# Antibody Fv substitutions against a putative pterin-4-alpha-carbinolamine dehydratase

The target is a bacterial putative pterin-4-alpha-carbinolamine dehydratase: MTREEFEPMLKELKGWEIKNDERLLKSYKFNDFKSSLKLANEIGELAERENHHPDLLVRWGELGIELWTHAVGGLTESDFILAAKIDKIKE

The starting Fv, with each chain numbered sequentially: VH: QVQLKESGPGLVAPSQSLSITCTVSGFSLTKYLVHWVRQPPGKGLEWLGVIYRRGGASYNSALMSRVSISKDNSKSQVFLKMKSLQTDDTAMYYCARLNTQGGPYGPGLDYWGQGTSVTVSS VL: QAVVTQESALTTSPGETVTLTCRSSTGAITPAQLTNWVQEKPDHLFTGLIGGTNRRFPGVPARFSGSLIGDKAALTITGAQTEDEAIYFCALVFSRDMVFGGGTKLTVL

A model of the two together, with the target as the first chain:
């Protein structure tokens, strides 16, 4: 995807950023490890239903999320769709 | 002229390892991704993995413990290695180029090599 | 893992319009699956036709078109020719992998 194509989709998202035009990233902050793990599990269930899977980094007080499409080596519409659905988990 | 050509051992004994080289011309491995795909006799196509512009790779999850893909940009070569071969690894093995230069509208495997036959037999 | 399903065989005649379909076990195919169509001719001659659902690669005849119809991806050959007799594979891109259909043998009589 070009910047012209993903920029409108990015505007519909909350707190996501794009790295090197190839990765879609977001980080959530928490006050403990349990909260990070809980959100990771909720995202995992969503990813299984959507058949589109992020990379998740579960840390004490933080959940890092990375979305991209491996066969393309970059971003597709599916990455942005899943990101929007992730946003709705935390509203 | 874009070309990809696979070269492999032909016959491999069970439990041994396979190495196949894909030599490319007419494009740079720093600009295009290359995929590996195989076709068992009388069957459809199975995706094996992809090598990225910067040298990382991703693999078919069912095979990832046995498959490794690497490249040498200066030699225009992509390498497929598989270990612990069994008779059901008998297939034609192909490399194919992912074209993304026309923008995100049309990513796809445009050019394919002619394939190399690998038979796994005692 | 997703299962991608195609008709096993179709028959058409020169000049006719024929549509091959591609279905995913995961549900409706959208542009995000970047549907590819690939032609296999004897002996093991593979040529990419379409990527990104509907984008013909350079040199591919205009009679080949890709689309989404309902929940499926489709390859339409408008005015089939005898040289179009081949096996046609679709491939779908998912987050971590690419999955090929079983292929459709097209016979042109």
């Amino acid at each position: 995807m070009t910047r012209e194509e993903f920029e409108p989709m990015l505007k519909e998202l909350k707190g996501w950023e794009i790295k090197n035009d190839e990765r879609l990233l977001k980080s959530y902050k928490f006050n403990d490890f349990k909260s990070s793990l809980k959100l990771a599990n909720e995202i995992g269930e969503l990813a299984e239903r959507e058949n589109h899977h992020p990379d998740l980094l579960v840390r004490w007080g933080e959940l890092g999320i990375e979305l991209w499409t491996h066969a393309v080596g970059g971003l597709t519409e599916s990455d942005f769709i899943l990101a929007a659905k992730i946003d709705k988990i935390k509203e | 002229q874009v070309q990809l050509k696979e070269s492999g051992p032909g016959l491999v004994a069970p439990s041994q390892s396979l190495s196949i080289t894909c030599t490319v011309s007419g494009f740079s491995l720093t600009k295009y991704l290359v995929h590996w795909v195989r076709q068992p006799p009388g069957k459809g196509l199975e995706w094996l993995g992809v090598i990225y512009r910067r040298g990382g790779a991703s693999y078919n999850s069912a095979l990832m413990s046995r498959v490794s893909i690497s490249k040498d940009n200066s030699k225009s070569q992509v390498f497929l290695k598989m270990k612990s071969l069994q008779t059901d690894d008998t297939a034609m093995y192909y490399c194919a180029r992912l074209n993304t230069q026309g923008g995100p509208y049309g990513p796809g495997l445009d050019y394919w090599g002619q394939g190399t036959s690998v038979t796994v037999s005692s | 893992q997703a299962v991608v399903t195609q008709e096993s065989a179709l028959t058409t005649s020169p000049g006719e319009t024929v549509t091959l379909t591609c279905r995913s076990s995961t549900g409706a195919i959208t542009p995000a699956q970047l549907t590819n169509w690939v032609q296999e001719k004897p002996d093991h001659l593979f040529t990419g036709l379409i990527g990104g659902t509907n984008r013909r690669f350079p040199g591919v005849p205009a009679r080949f078109s890709g689309s989404l119809i309902g929940d499926k991806a489709a390859l339409t050959i408008t005015g089939a020719q005898t040289e179009d007799e081949a096996i046609y594979f679709c491939a779908l891109v998912f987050s971590r992998d690419m999955v090929f259909g079983g292929g459709t043998k097209l016979t042109v009589l």

All structures and changes in binding described here are computed by a model, not measured.

## VH Y105A

VH Tyr105, in CDR-H3, has no persistent contact with the target. With alanine in its place, predicted binding is essentially unchanged. Ala105 also finds no partner, although VL Leu34 now rests against target Thr76. The ring appears dispensable here, and the starting design remains the current lead.

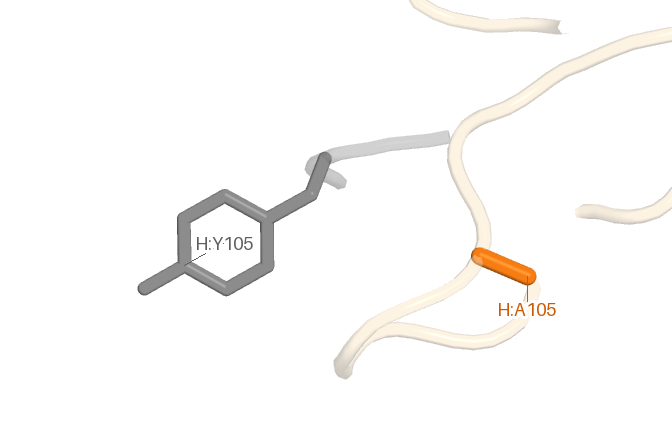
VH Y105A, with the old binder overlaid on the new pose, the old side chain gray and the new one orange; target residues, blue in close-ups, are too distant to appear. Dashes in these pictures mark polar contacts in a single prediction; only those that persist from model to model count as bonds in the text.

## VL S95Q

VL Ser95, in CDR-L3, lies against target His52, hydrogen-bonds to the backbone of target His53 and pairs its main chain with that of target His70. The glutamine mutant comes out far ahead in the prediction and becomes the current lead.

Gln95 keeps these interactions and adds a hydrogen bond to the target's Trp68 backbone and a main-chain bond with its Ala71. The longer amide side chain probably reaches backbone groups that serine cannot. Elsewhere, VL Val93 meets target Val72, while VH His35 loses target Ala71 and VL Thr26 loses target Asn51.

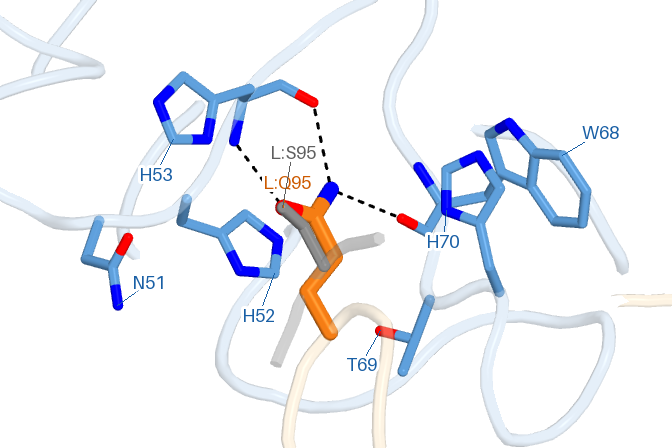
VL S95Q among target Asn51, His52, His53, Trp68, Thr69 and His70.

## VH Y52H

In CDR-H2, VH Tyr52 leans on target Trp68 and Gly73 and hydrogen-bonds to the backbone of target His70. Histidine scores level with the current lead and is not adopted. It loses Gly73 but preserves the other interactions, suggesting that a smaller polar ring can do much the same job.

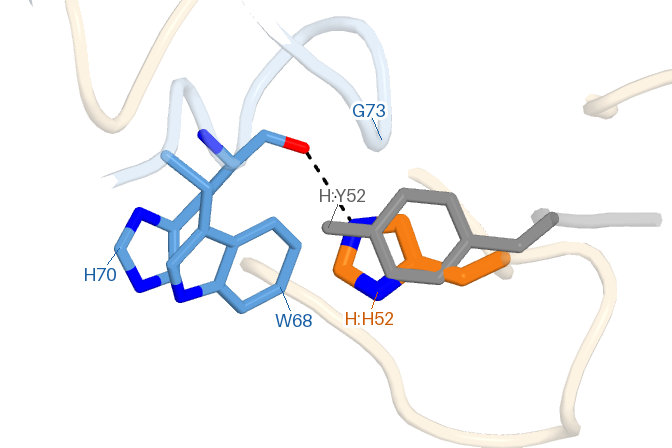
VH Y52H beside target Trp68, His70 and Gly73.

## VH Y52H/VL Q33H

The same substitution is joined by one at VL Gln33, a CDR-L1 residue that grazes target Ser78. Predicted binding hardly moves, and neither is kept. VH His52 contacts target Trp68 and His70 and retains the backbone hydrogen bond, while VL His33 has no lasting partner. The glancing Ser78 contact seems to be worth little.

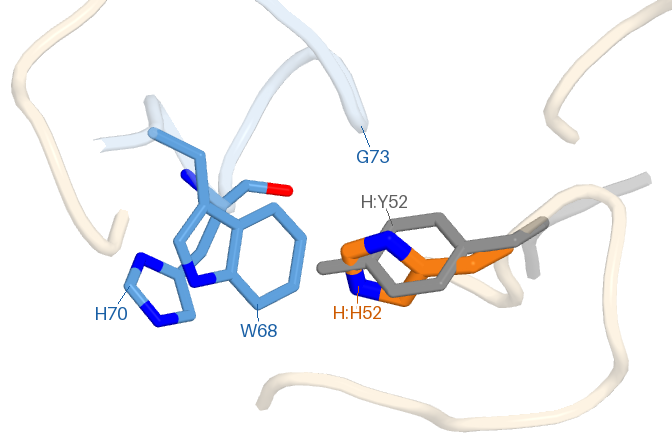
VH Y52H in the double mutant, with target Trp68, His70 and Gly73.

## VH V50Y/VL M98E

VH Val50 in CDR-H2 lightly touches target His70 and Ala71, and VL Met98 in CDR-L3 brushes the same alanine. This mutant is far inferior to the current lead by the score.

Tyr50 hydrogen-bonds to the target's His70 backbone and presses on Ala71, Glu98 has no stable contact, and the pose shifts. VH Arg53 and Thr100 gain contacts around target Val72, but VL Val93 loses that residue, and VL Gln95 loses target His52 and His53. Added bulk or an unpartnered charge may displace the Fv; the two effects cannot be separated.

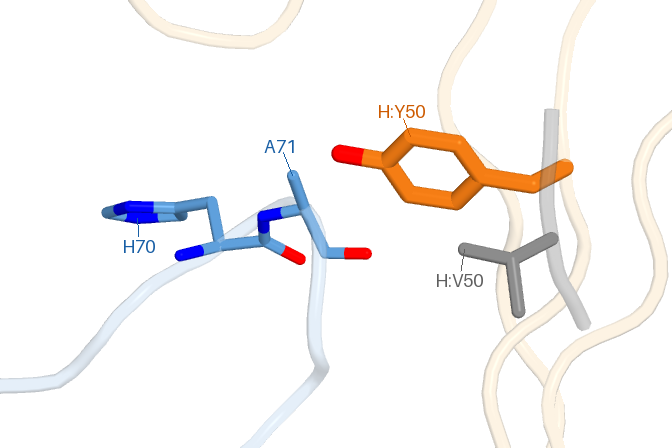
VH V50Y next to target His70 and Ala71.

## VL F94Y

VL Phe94, in CDR-L3, makes only marginal contact with target Thr69 and Ala71. With tyrosine, predicted binding is much weaker than for the current lead. Tyr94 merely skims target Asn51 and Ala71, so the contacts do not explain why one hydroxyl costs so much.

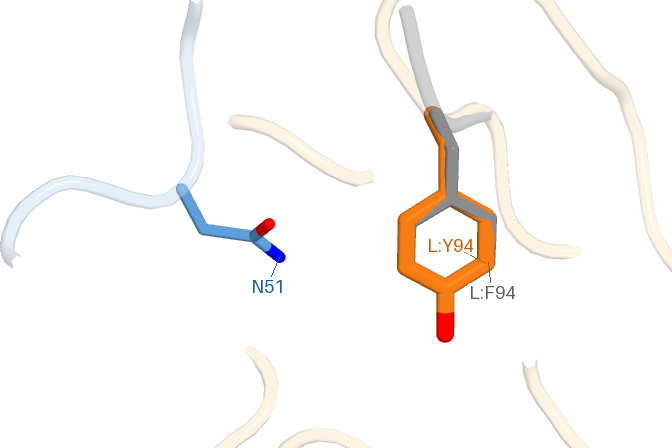
VL F94Y near target Asn51, with the old binder overlaid on the new pose.

## VH R54K/VL P31L

VH Arg54 in CDR-H2 forms a salt bridge with target Glu22, while VL Pro31 in CDR-L1 just reaches target Glu77. The mutant scores below the current lead. Lys54 keeps the charge but loses the bridge, and Leu31 remains peripheral. Either the missing ion pair or the loss of proline's rigidity could be responsible.

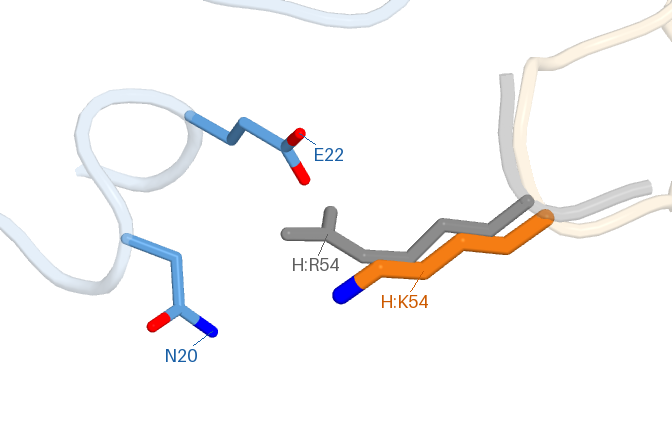
VH R54K with target Asn20 and Glu22.

## VL T53K

VL Thr53, in CDR-L2, has no regular partner on the target. The lysine mutant is expected to be a stronger binder and becomes the current lead, carrying VL S95Q with it.

Lys53 forms a salt bridge with target Glu77, and the likely benefit is a long, positive side chain reaching a carboxylate that threonine cannot. VL Leu34 also settles against target Thr76, and VH Pro107 gains contact with target Val72 as VL Val93 loses it.

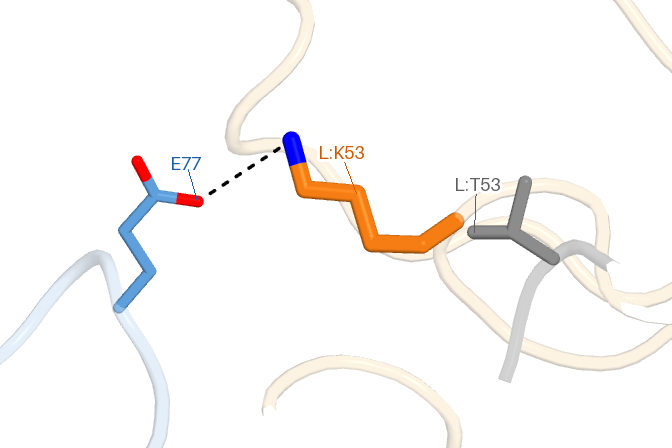
VL T53K and target Glu77.

## VL Q95Y

In the current lead, VL Gln95 lies against target His52 and His53 and bonds to the target backbone at His53, Trp68, His70 and Ala71. Tyrosine comes out far behind in the prediction.

The ring still touches both histidines, but of the hydrogen bonds only that with His70 survives. Contacts regained by VH His35, VH Ser58 and VL Thr26 do not compensate. This site apparently rewards well-placed polar groups more than bulk.

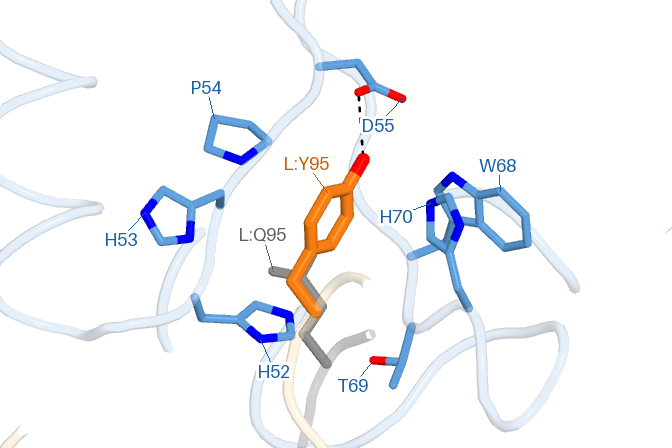
VL Q95Y amid target His52, His53, Asp55, Trp68 and His70.

## VH P104T/VL D97E

VH Pro104 in CDR-H3 rests on target Glu5, and VL Asp97 in CDR-L3 grazes target Ala71. The mutant roughly ties with the current lead by the score and is not retained. Thr104 touches target Met1 and bonds to Glu5 through its own backbone, while Glu97 stays marginal. This looks like an even exchange of contacts.

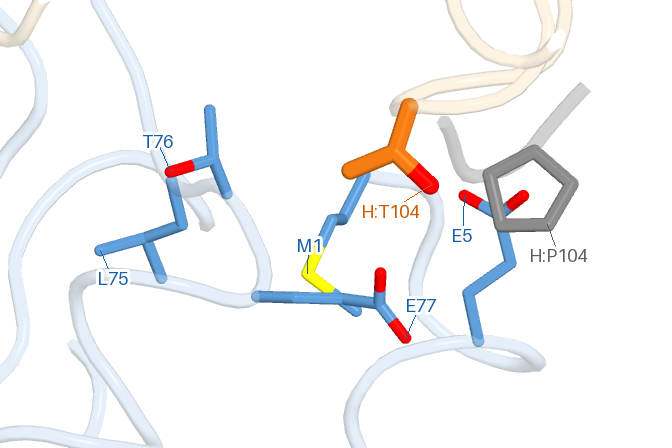
VH P104T near target Met1, Glu5, Leu75, Thr76 and Glu77, with the old binder overlaid on the new pose.

## VH G106L

VH Gly106, in CDR-H3, makes no sustained target contact. Predicted binding is weaker with leucine, even though the new side chain reaches target Phe6. The contacts leave this unexplained; the loop may accommodate a branched side chain poorly.

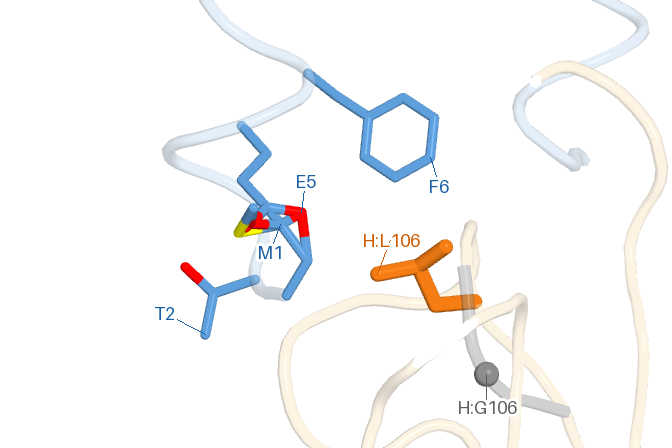
VH G106L with target Met1, Thr2, Glu5 and Phe6.

## VH R54Y

VH Arg54, the salt-bridge partner of target Glu22, is now changed alone. The tyrosine mutant scores about the same as the current lead, which stands. Tyr54 only brushes Glu22, so the bridge may contribute little.

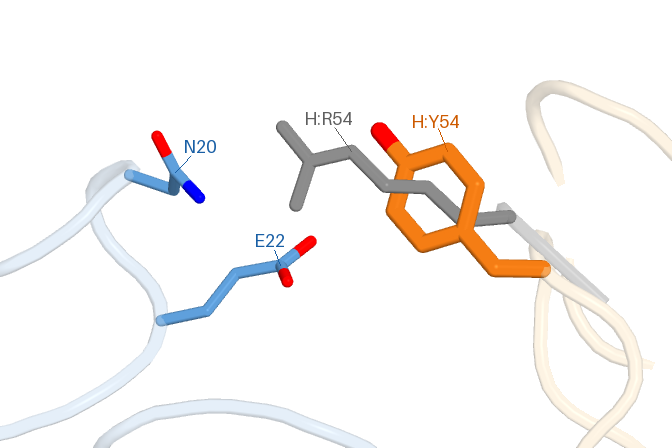
VH R54Y beside target Asn20 and Glu22.

## VH R54S

Serine next replaces the VH arginine that pairs with target Glu22. Predicted binding is again about equal, and arginine stays. Ser54 has no consistent contact, further evidence that the bridge is dispensable. The setback with VH R54K/VL P31L may therefore stem from losing the proline, though that substitution is not tested alone.

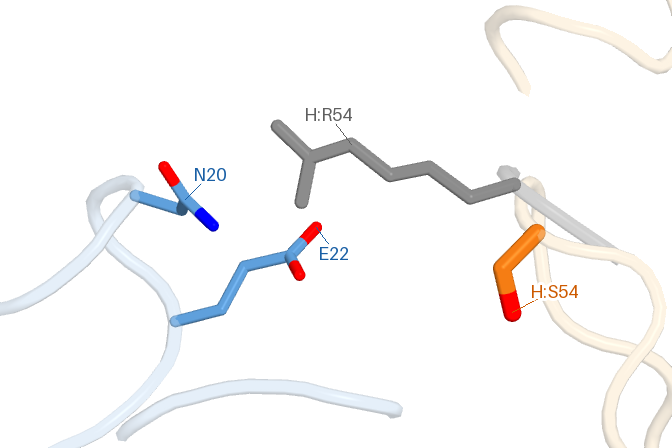
VH R54S beside target Asn20 and Glu22.

## VH P107I/VL K53R

VH Pro107 in CDR-H3 sits against target Val72, and VL Lys53 pairs with target Glu77. The mutant comes out even in the prediction, leaving the current lead in place. Ile107 keeps the Val72 contact, and VL Arg53 bridges to target Glu5 instead. Each substitution conserves the kind of interaction, which plausibly explains the tie.

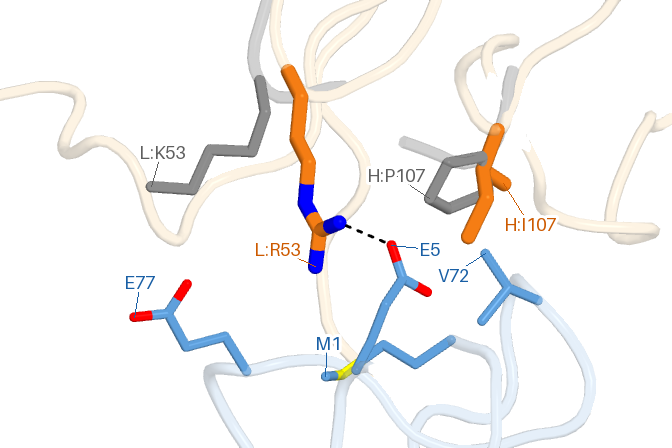
VH P107I/VL K53R with target Met1, Glu5, Val72 and Glu77.

## VL Q95T

Threonine shortens VL Gln95, which links the target backbone at His53 and Trp68. The mutant is inferior to the current lead by the score. Thr95 hydrogen-bonds to target His52 and to the backbone of His53 and His70, and VH His35, VH Ser58 and VL Thr26 pick up contacts. Like serine and tyrosine, however, it lacks the bonds to target Trp68 and Ala71, the probable source of glutamine's advantage.

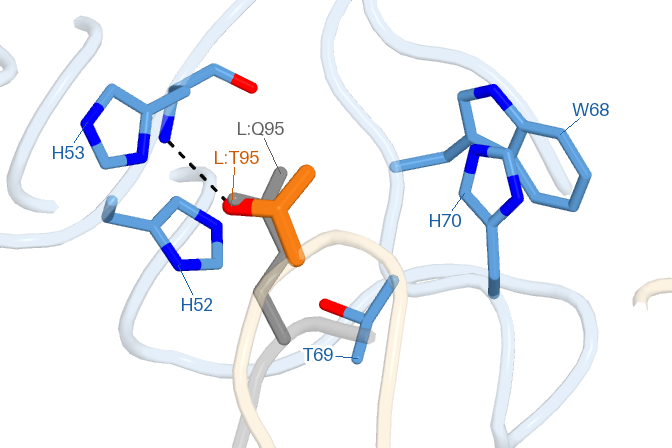
VL Q95T among target His52, His53, Trp68, Thr69 and His70.

## VL A32N/L34S

In CDR-L1, VL Ala32 skims target Glu77, Ser78 and Ile81, and VL Leu34 rests on target Thr76. The mutant is expected to be a weaker binder than the current lead. Asn32 fits closer to Glu77 and Ile81 and hydrogen-bonds to Ser78, but Ser34 loses Thr76. Lost nonpolar packing may outweigh the polar gain, although neither substitution is isolated.

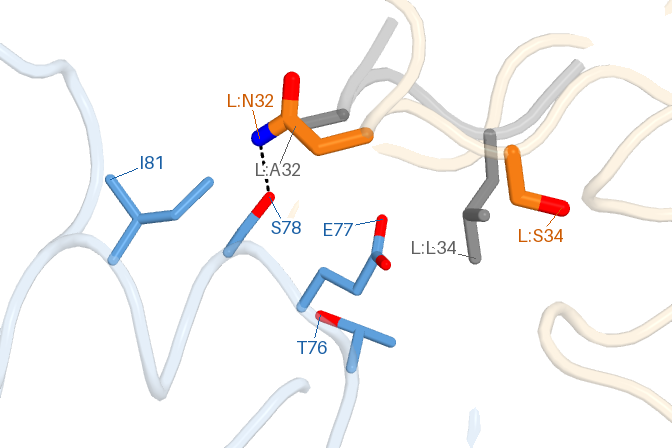
VL A32N/L34S with target Thr76, Glu77, Ser78 and Ile81.

## VH Y52F/G106M

VH Tyr52 now contacts target Trp68, His70 and Gly73 and bonds to the His70 backbone, while VH Gly106 has no regular partner. The mutant scores above the current lead and replaces it.

Phe52 stays against Trp68 and His70 but gives up Gly73 and the hydrogen bond, and Met106 makes no lasting contact. Nearby, VH Leu33 and Arg53 engage target Gly73, and VH Tyr105 meets target Met1. The benefit may come from this resettling of the loops, and cannot be assigned to either substitution alone.

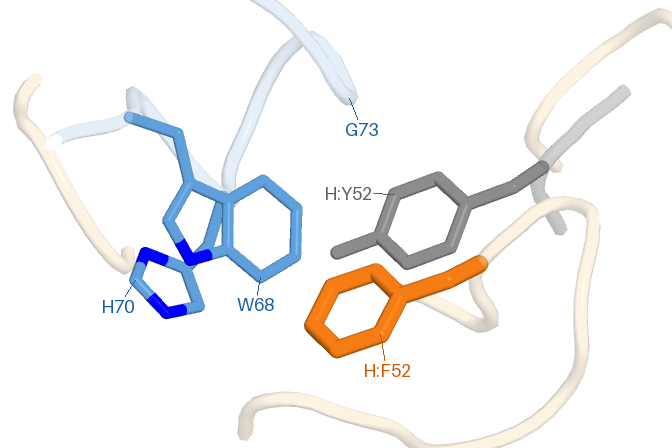
VH Y52F with target Trp68, His70 and Gly73.

## The final design and what the target favors

The best design combines VH Y52F/G106M with VL T53K/S95Q, and its predicted binding is far stronger than that of the starting Fv.

Its sequence: VH: QVQLKESGPGLVAPSQSLSITCTVSGFSLTKYLVHWVRQPPGKGLEWLGVIFRRGGASYNSALMSRVSISKDNSKSQVFLKMKSLQTDDTAMYYCARLNTQGGPYMPGLDYWGQGTSVTVSS VL: QAVVTQESALTTSPGETVTLTCRSSTGAITPAQLTNWVQEKPDHLFTGLIGGKNRRFPGVPARFSGSLIGDKAALTITGAQTEDEAIYFCALVFQRDMVFGGGTKLTVL

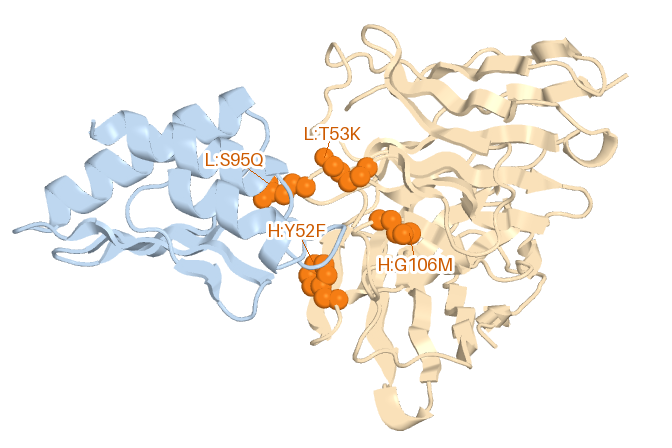
The final complex, with the target pale blue, the binder pale orange and the substituted side chains as orange spheres.

Above all, the predictions favor glutamine at VL 95, where it bonds to the target backbone at His53, Trp68, His70 and Ala71. They also favor a long, positive side chain at VL 53, within reach of target Glu77 or Glu5. An aromatic ring at VH 52 suits target Trp68 and His70, with phenylalanine doing best when accompanied by VH Met106. Nonpolar side chains complete the modelled interface: VH Leu33, Leu98 and Pro107 on target Val72, and VL Leu34 on target Thr76. The salt bridge from VH 54 appears optional.

The predictions disfavor tyrosine at VL 94, tyrosine or a short hydroxyl side chain at VL 95, and leucine at VH 106. They also disfavor, as pairs, VH V50Y/VL M98E, VH R54K/VL P31L and VL A32N/L34S. Extra contacts alone do not ensure stronger predicted binding, particularly when they come at the expense of the hydrogen bonds around VL Gln95.